# Editing a helical minibinder against a flavodoxin family protein

The starting design is an 87-residue minibinder that rests two helices against its target, a flavodoxin family protein from a Chloroflexota bacterium.

Target sequence: MKALVVYDSKYGNTERIARAIAGGLGDAALRHVADVRAEDVDNADLLVVGSPTQGGRPTPALLALLDRLREEDLKGKDVAAFDTRIDGRHRNFLVRGFLGVIGYAAPRIARRLEAKGGRRAAAPEGFVVEATEGPLRAGEEQRAETWAKALPRAALNR

Starting binder: HELRELLERFREEVENVVRNRTEAFMKKLIKFDEEDKEKAAQGETGEEAVRRAIEEFAKLFSTFLESLRKDIADAEQLFEERVEEHQ

Co-folded model of the target and the binder:
Amino acid sequence: MKALVVYDSKYGNTERIARAIAGGLGDAALRHVADVRAEDVDNADLLVVGSPTQGGRPTPALLALLDRLREEDLKGKDVAAFDTRIDGRHRNFLVRGFLGVIGYAAPRIARRLEAKGGRRAAAPEGFVVEATEGPLRAGEEQRAETWAKALPRAALNR
Amino acid sequence: HELRELLERFREEVENVVRNRTEAFMKKLIKFDEEDKEKAAQGETGEEAVRRAIEEFAKLFSTFLESLRKDIADAEQLFEERVEEHQ
Repeated sequence: MKALVVYDSKYGNTERIARAIAGGLGDAALRHVADVRAEDVDNADLLVVGSPTQGGRPTPALLALLDRLREEDLKGKDVAAFDTRIDGRHRNFLVRGFLGVIGYAAPRIARRLEAKGGRRAAAPEGFVVEATEGPLRAGEEQRAETWAKALPRAALNR
Repeated sequence: HELRELLERFREEVENVVRNRTEAFMKKLIKFDEEDKEKAAQGETGEEAVRRAIEEFAKLFSTFLESLRKDIADAEQLFEERVEEHQ
């Protein structure tokens, strides 16, 4: 089973999460969105994709990568999505309400991966940053590694 | 053919405007929320905190909407100019 982790990152936090995910998978290839080649995707059985959340959305570069895929390019592949995000916990009710309305990057990534033929390996997952530029909340890299190890046995377990 | 490319470009430009303005607004909301927590630690009542949060949100949201409207209008005008140049 070959795994590929694709990420975009602006301040390094999402990259740290992507590296932790790749570590949890074991033999995963790890690619920044700018470095992904078609053969990287073609060779993968499991594709894990993530970006920071920017205004409720993935980064433009990550969306561009996903939009270049054709409707069945991910057929036969398992897919998972993640993001880094500011969560509403410990925020006032207005911040929580607004975050609930605008949403996060990972669900949008997951929908696009599924629209391109991918089979969901897990629910979209978010990893928390304390502010836009970071840092990651303590323990989130370990949680990311654990999340990656827990993906379906058929897709991940060695 | 070329018109579809112009429409796609317009859609991308609007999406980027929305992303960037929403992100900027979120940064301001987070900063204000952090300042509120400091004031609550200094003894501000819950009613005072709620009233201040609503007032500041309304101010920031109004500015956000004005900026968003202007940027989208600019993108629309640019799209219209490109369509006329195409013809």

Helix 1 supplies most of the interface. Binder E15 and R19 sit by target R57, binder T22, F25 and M26 gather around target F98, and binder D33, E34 and K37 meet the target loop from H90 to N92. From helix 2, binder V50 and I54 touch target F93, and binder F57 touches target L94.

All structures and binding outcomes here are computed predictions, not measurements. Each round edits the working design, meaning the best one so far. Below, residues belong to the binder unless marked as the target's.

## Round 1: E23Y

Following E23Y, the binder is predicted to bind more weakly. The glutamate hydrogen-bonds to the backbone of target G55, whereas tyrosine lies against target Q54 and T132. The added ring contact apparently does not repay the lost hydrogen bond, so E23 stays.

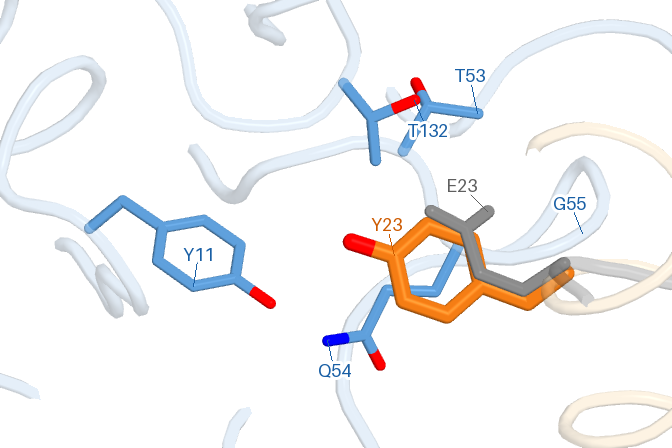
E23Y beside target Q54, G55 and T132, with the old side chain gray, the new one orange and target residues blue. Only one of the repeated predictions is pictured each time, with dashes for its possible hydrogen bonds; a bond that most other predictions lack is treated as absent in the text.

## Round 2: F25M

It seems that F25M is inconsequential for predicted binding. Methionine meets target F98 as phenylalanine does, suggesting that a ring is optional here. The E34 salt bridge to target R91 and the I54 contact with target F93 drop out at no evident cost. The edit is not kept.

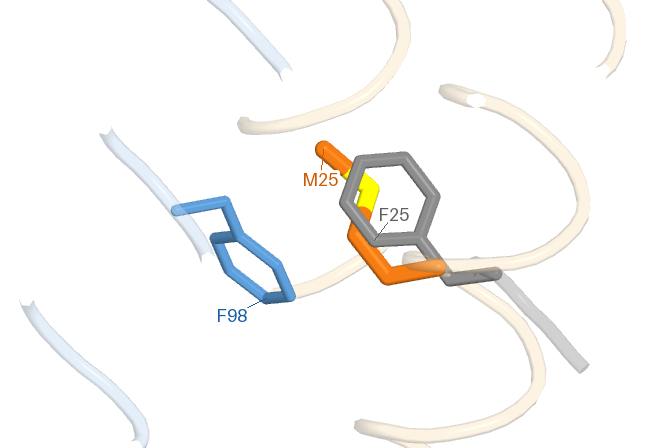
F25M beside target F98.

## Round 3: F25L

What happens to predicted binding with F25L is that it stays put. Leucine also reaches target F98, so several hydrophobic shapes appear to serve. Some contacts lapse elsewhere, including the D33 salt bridge to target R91, and the working design retains F25.

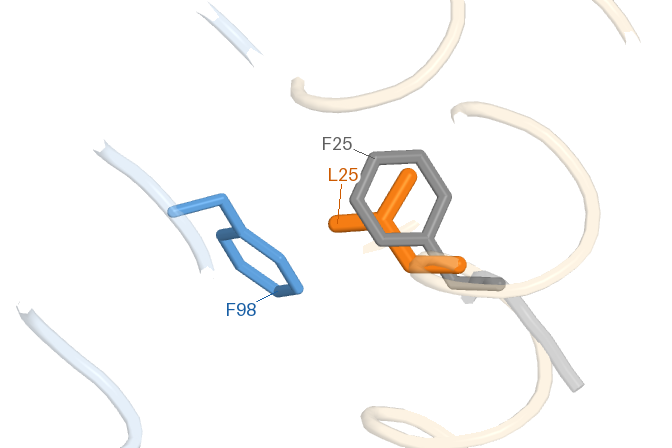
F25L next to target F98.

## Round 4: L29F

The computed binding call for L29F is no change. Leucine only grazes target V95 and F98, while phenylalanine settles against target N92, L94 and V95. However, D33 loses its packing and salt bridge with target R91, so gains and losses may cancel. L29 stays.

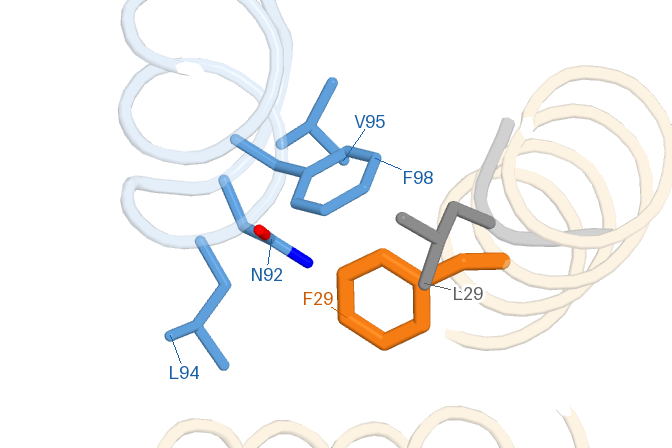
L29F among target N92, L94, V95 and F98.

## Round 5: D33N/F61K

Following D33N/F61K, the binder is expected to bind far more weakly. No reliable bound arrangement emerges, so there are no new contacts to read. D33N removes the charge that pairs with target R91, and F61K puts a charge near the hydrophobic ring of target F98. Either could hurt, and both are dropped.

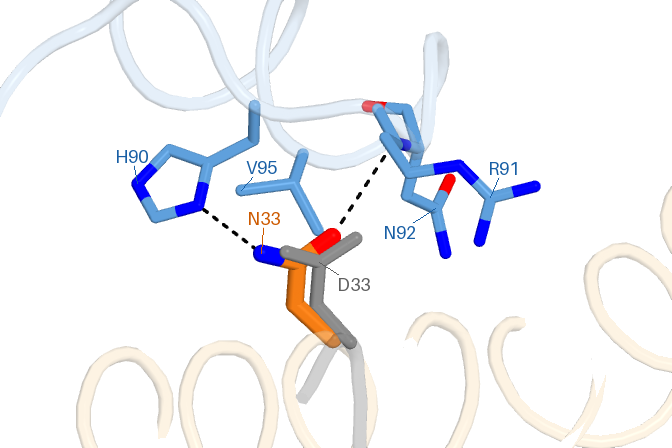
D33N with target H90, R91, N92 and V95.

## Round 6: A53Y

Placed in the working design, A53Y seems unfavorable to predicted binding. This helix 2 alanine scarcely reaches target N92 and L94. Tyrosine contacts both and hydrogen-bonds to target N92, but neighboring I54 comes off target F93. The bulky ring may disturb how helix 2 sits, and alanine is retained.

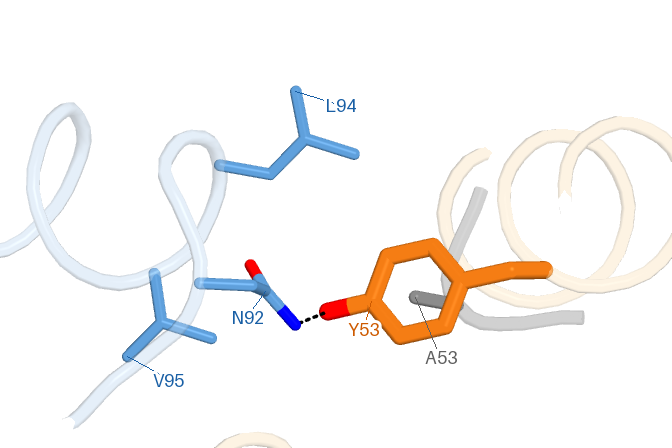
A53Y near target N92, L94 and V95.

## Round 7: K37D

With K37D, predicted binding goes down. Lysine sits close to the like charge of target R91, but it also donates a hydrogen bond to the backbone of target H90. Aspartate cannot replace that bond and finds no lasting partner, which may contribute to the loss. K37 stays.

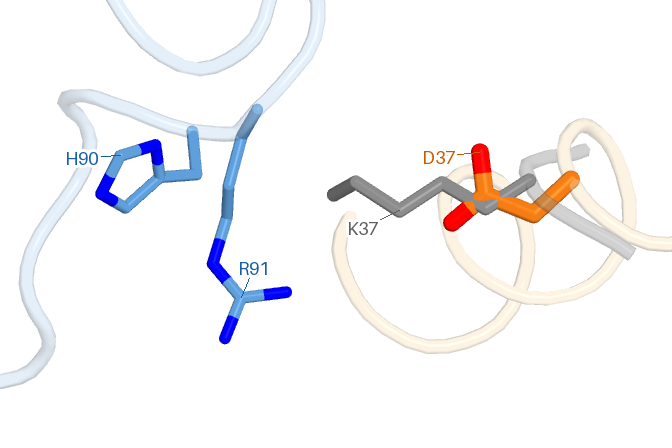
K37D beside target H90 and R91.

## Round 8: D33N/E34G

The computed call for D33N/E34G is a large loss. Both acids form salt bridges with target R91, and neither replacement does. N33 keeps only a backbone hydrogen bond with target N92, and K37 lets go of target H90. Losing the negative charge probably weakens the hold on this loop, and glycine may also loosen the helix. The pair is discarded.

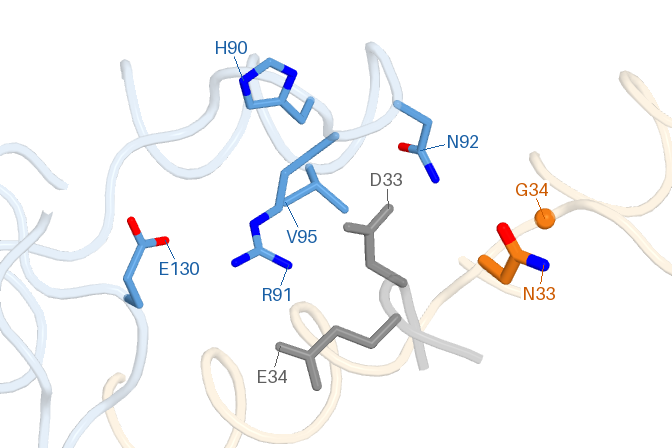
D33N/E34G with target H90, R91, N92, V95 and E130.

## Round 9: E15W/V18L

Following E15W/V18L, the binder is predicted to bind about as strongly as before. Tryptophan still lies against target R57 but cannot form the salt bridge, and L18 makes no steady contact. Further along the helix, L29 and F32 pick up target V95, perhaps compensating. Neither edit is kept.

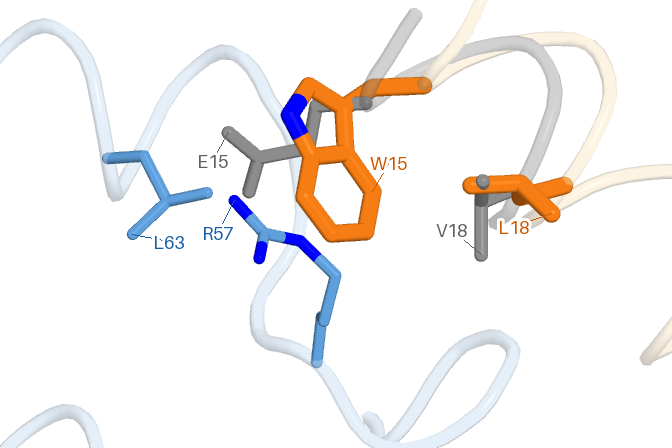
E15W/V18L near target R57 and L63.

## Round 10: R19V

R19V seems inconsequential for modelled binding. Arginine spans target Q54, R57 and P60 and hydrogen-bonds to the backbone of target P58, while the short valine reaches only target Q54. Meanwhile F32 gains target L94 and V95, and D36 hydrogen-bonds to target N92, which may balance the loss. R19 stays.

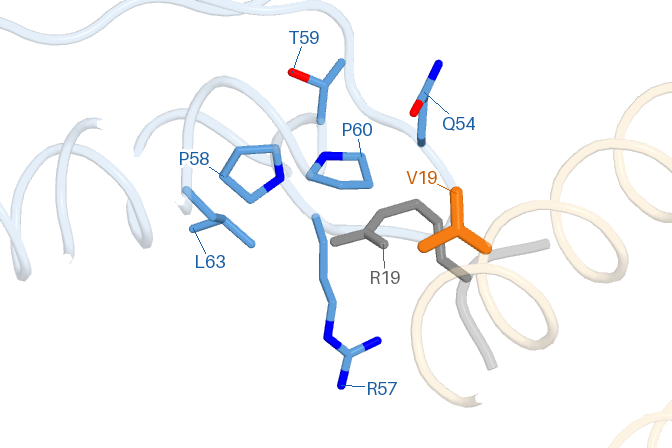
R19V with target Q54, R57, P58 and P60.

## Round 11: E15L/F57M

What happens to predicted binding with E15L/F57M is that it falls steeply. Beforehand, E15 pairs with target R57 and F57 rests on target L94; afterwards, the binder cannot be placed with confidence. Round 9 tolerates losing that salt bridge, which casts suspicion on F57M, but neither edit is tested alone. Both are dropped.

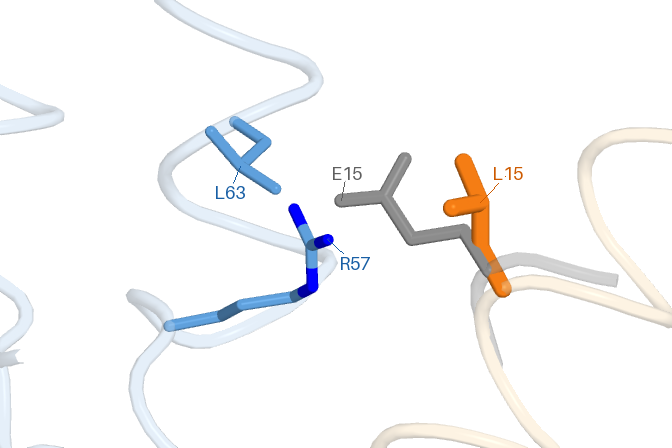
E15L near target R57 and L63.

## Round 12: N16L/F25L

The predicted binding call for N16L/F25L is a loss. N16 only brushes target P60, L16 has no stable partner, and L25 still meets target F98. Since F25L alone is neutral, N16L or the combination is the likely cause, though the contacts do not show why. The working design is unchanged.

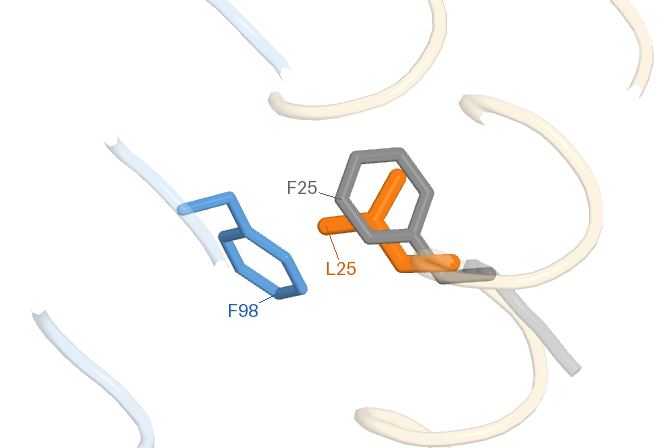
F25L beside target F98.

## Round 13: V18T/K37E

Following V18T/K37E, binding is expected to be about as strong as before. Threonine keeps valine's contact with target R57, while glutamate gives up the hydrogen bond to target H90. Losing that bond is therefore not always costly, despite round 7. New packing of F32 on target L94, and of F61 and F64 on target F98, may cover for it here. The pair is not carried forward.

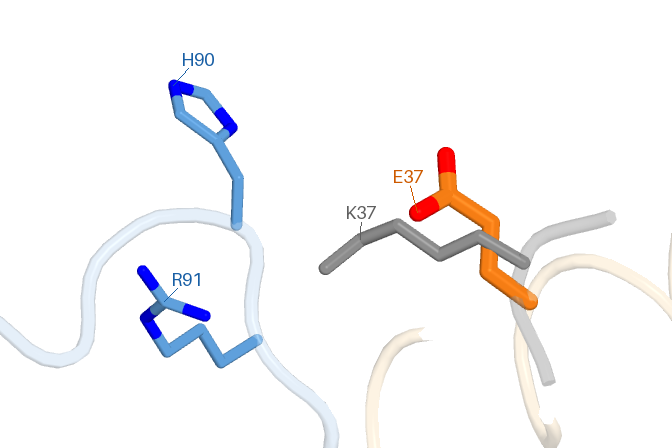
K37E beside target H90 and R91.

## Round 14: F61I

It seems that F61I, placed in the working design, is favorable to predicted binding. On helix 2, phenylalanine hardly touches target F98, whereas isoleucine packs against it. F32 also gains target L94 and V95, and D36 hydrogen-bonds to target N92, although E34 loses its salt bridge.

The smaller, branched side chain may let the helices seat better. Similar contacts appear in neutral rounds, though, so they are not a full explanation. F61I joins the working design.

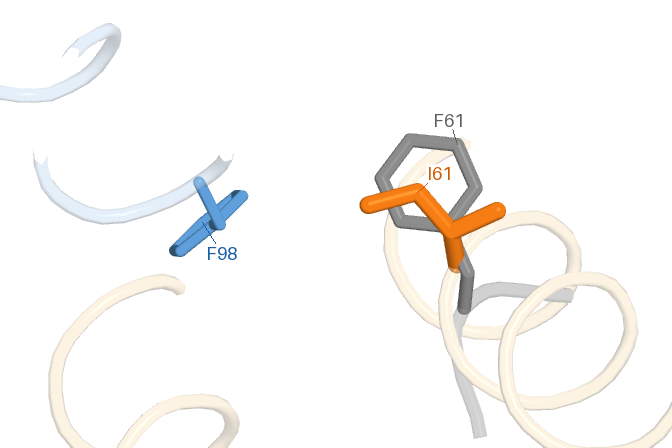
F61I next to target F98.

## Round 15: M26L/I30F

With M26L/I30F added on top of F61I, predicted binding goes up. Leucine keeps methionine's contacts with target F98 and I102 but releases target L99. I30 touches only target R91 in the working design, while phenylalanine spans target I86, R91 and V95, and D33 now reaches target V95 too.

The ring plausibly fills space between the target's loop and helix, but the credit cannot be divided between the edits. Both are carried forward.

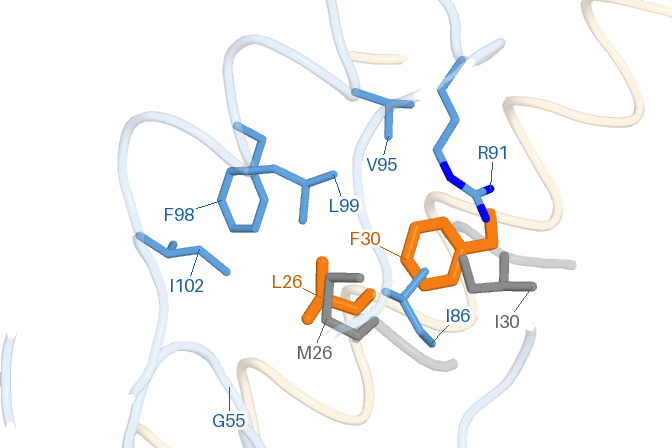
M26L/I30F among target I86, R91, V95, F98, L99 and I102.

## Round 16: V18I

The computed call for V18I is no change. Valine now only skims target R57, and isoleucine does the same, so the extra carbon seems to find nothing useful to cover. V18 stays.

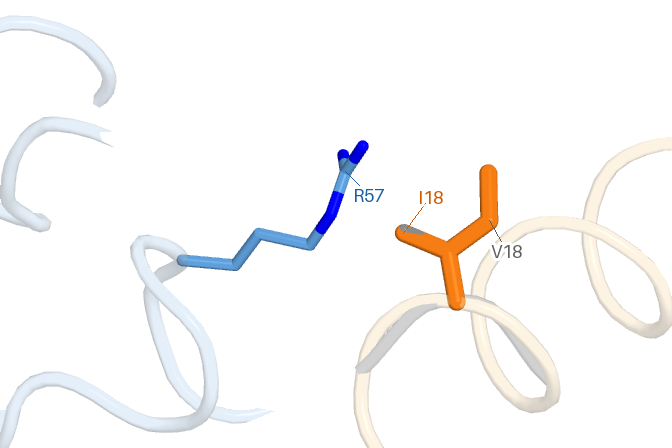
V18I near target R57.

## The resulting design

The best design overall is the starting binder plus M26L/I30F/F61I. It is predicted to bind better than the start, and its interface is modelled with confidence.

Final binder: HELRELLERFREEVENVVRNRTEAFLKKLFKFDEEDKEKAAQGETGEEAVRRAIEEFAKLISTFLESLRKDIADAEQLFEERVEEHQ

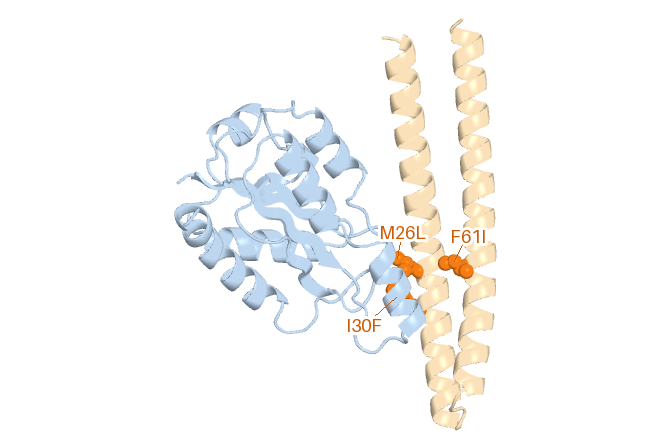
The whole final complex, with the target pale blue, the binder pale orange and the side chains that differ from the start as orange spheres.

## What this target wants from a binder

The predictions favor well-fitted hydrophobic cover for target F93, L94, V95, F98 and I102. That means isoleucine at binder position 61, and leucine at 26 together with phenylalanine at 30. Position 25 accepts phenylalanine, methionine or leucine, while F57 is prudent to keep, on evidence from a paired edit only. More bulk is not automatically useful: a ring is neutral at 29 and unfavorable at 53.

Around that patch, the predictions favor polar partners for the target's loops. These are glutamate at 23 for the backbone of target G55, and negative charge at 33 and 34, with D33 holding target R91 and N92 in the final model. Lysine suits position 37, where aspartate hurts and glutamate is tolerated alongside V18T. Positions 15, 18 and 19, near target R57, accept several substitutions but yield no predicted gain.

The changes most worth avoiding are those with the largest predicted losses: stripping both acids that face target R91, neutralizing D33 while placing lysine at 61, and combining E15L with F57M.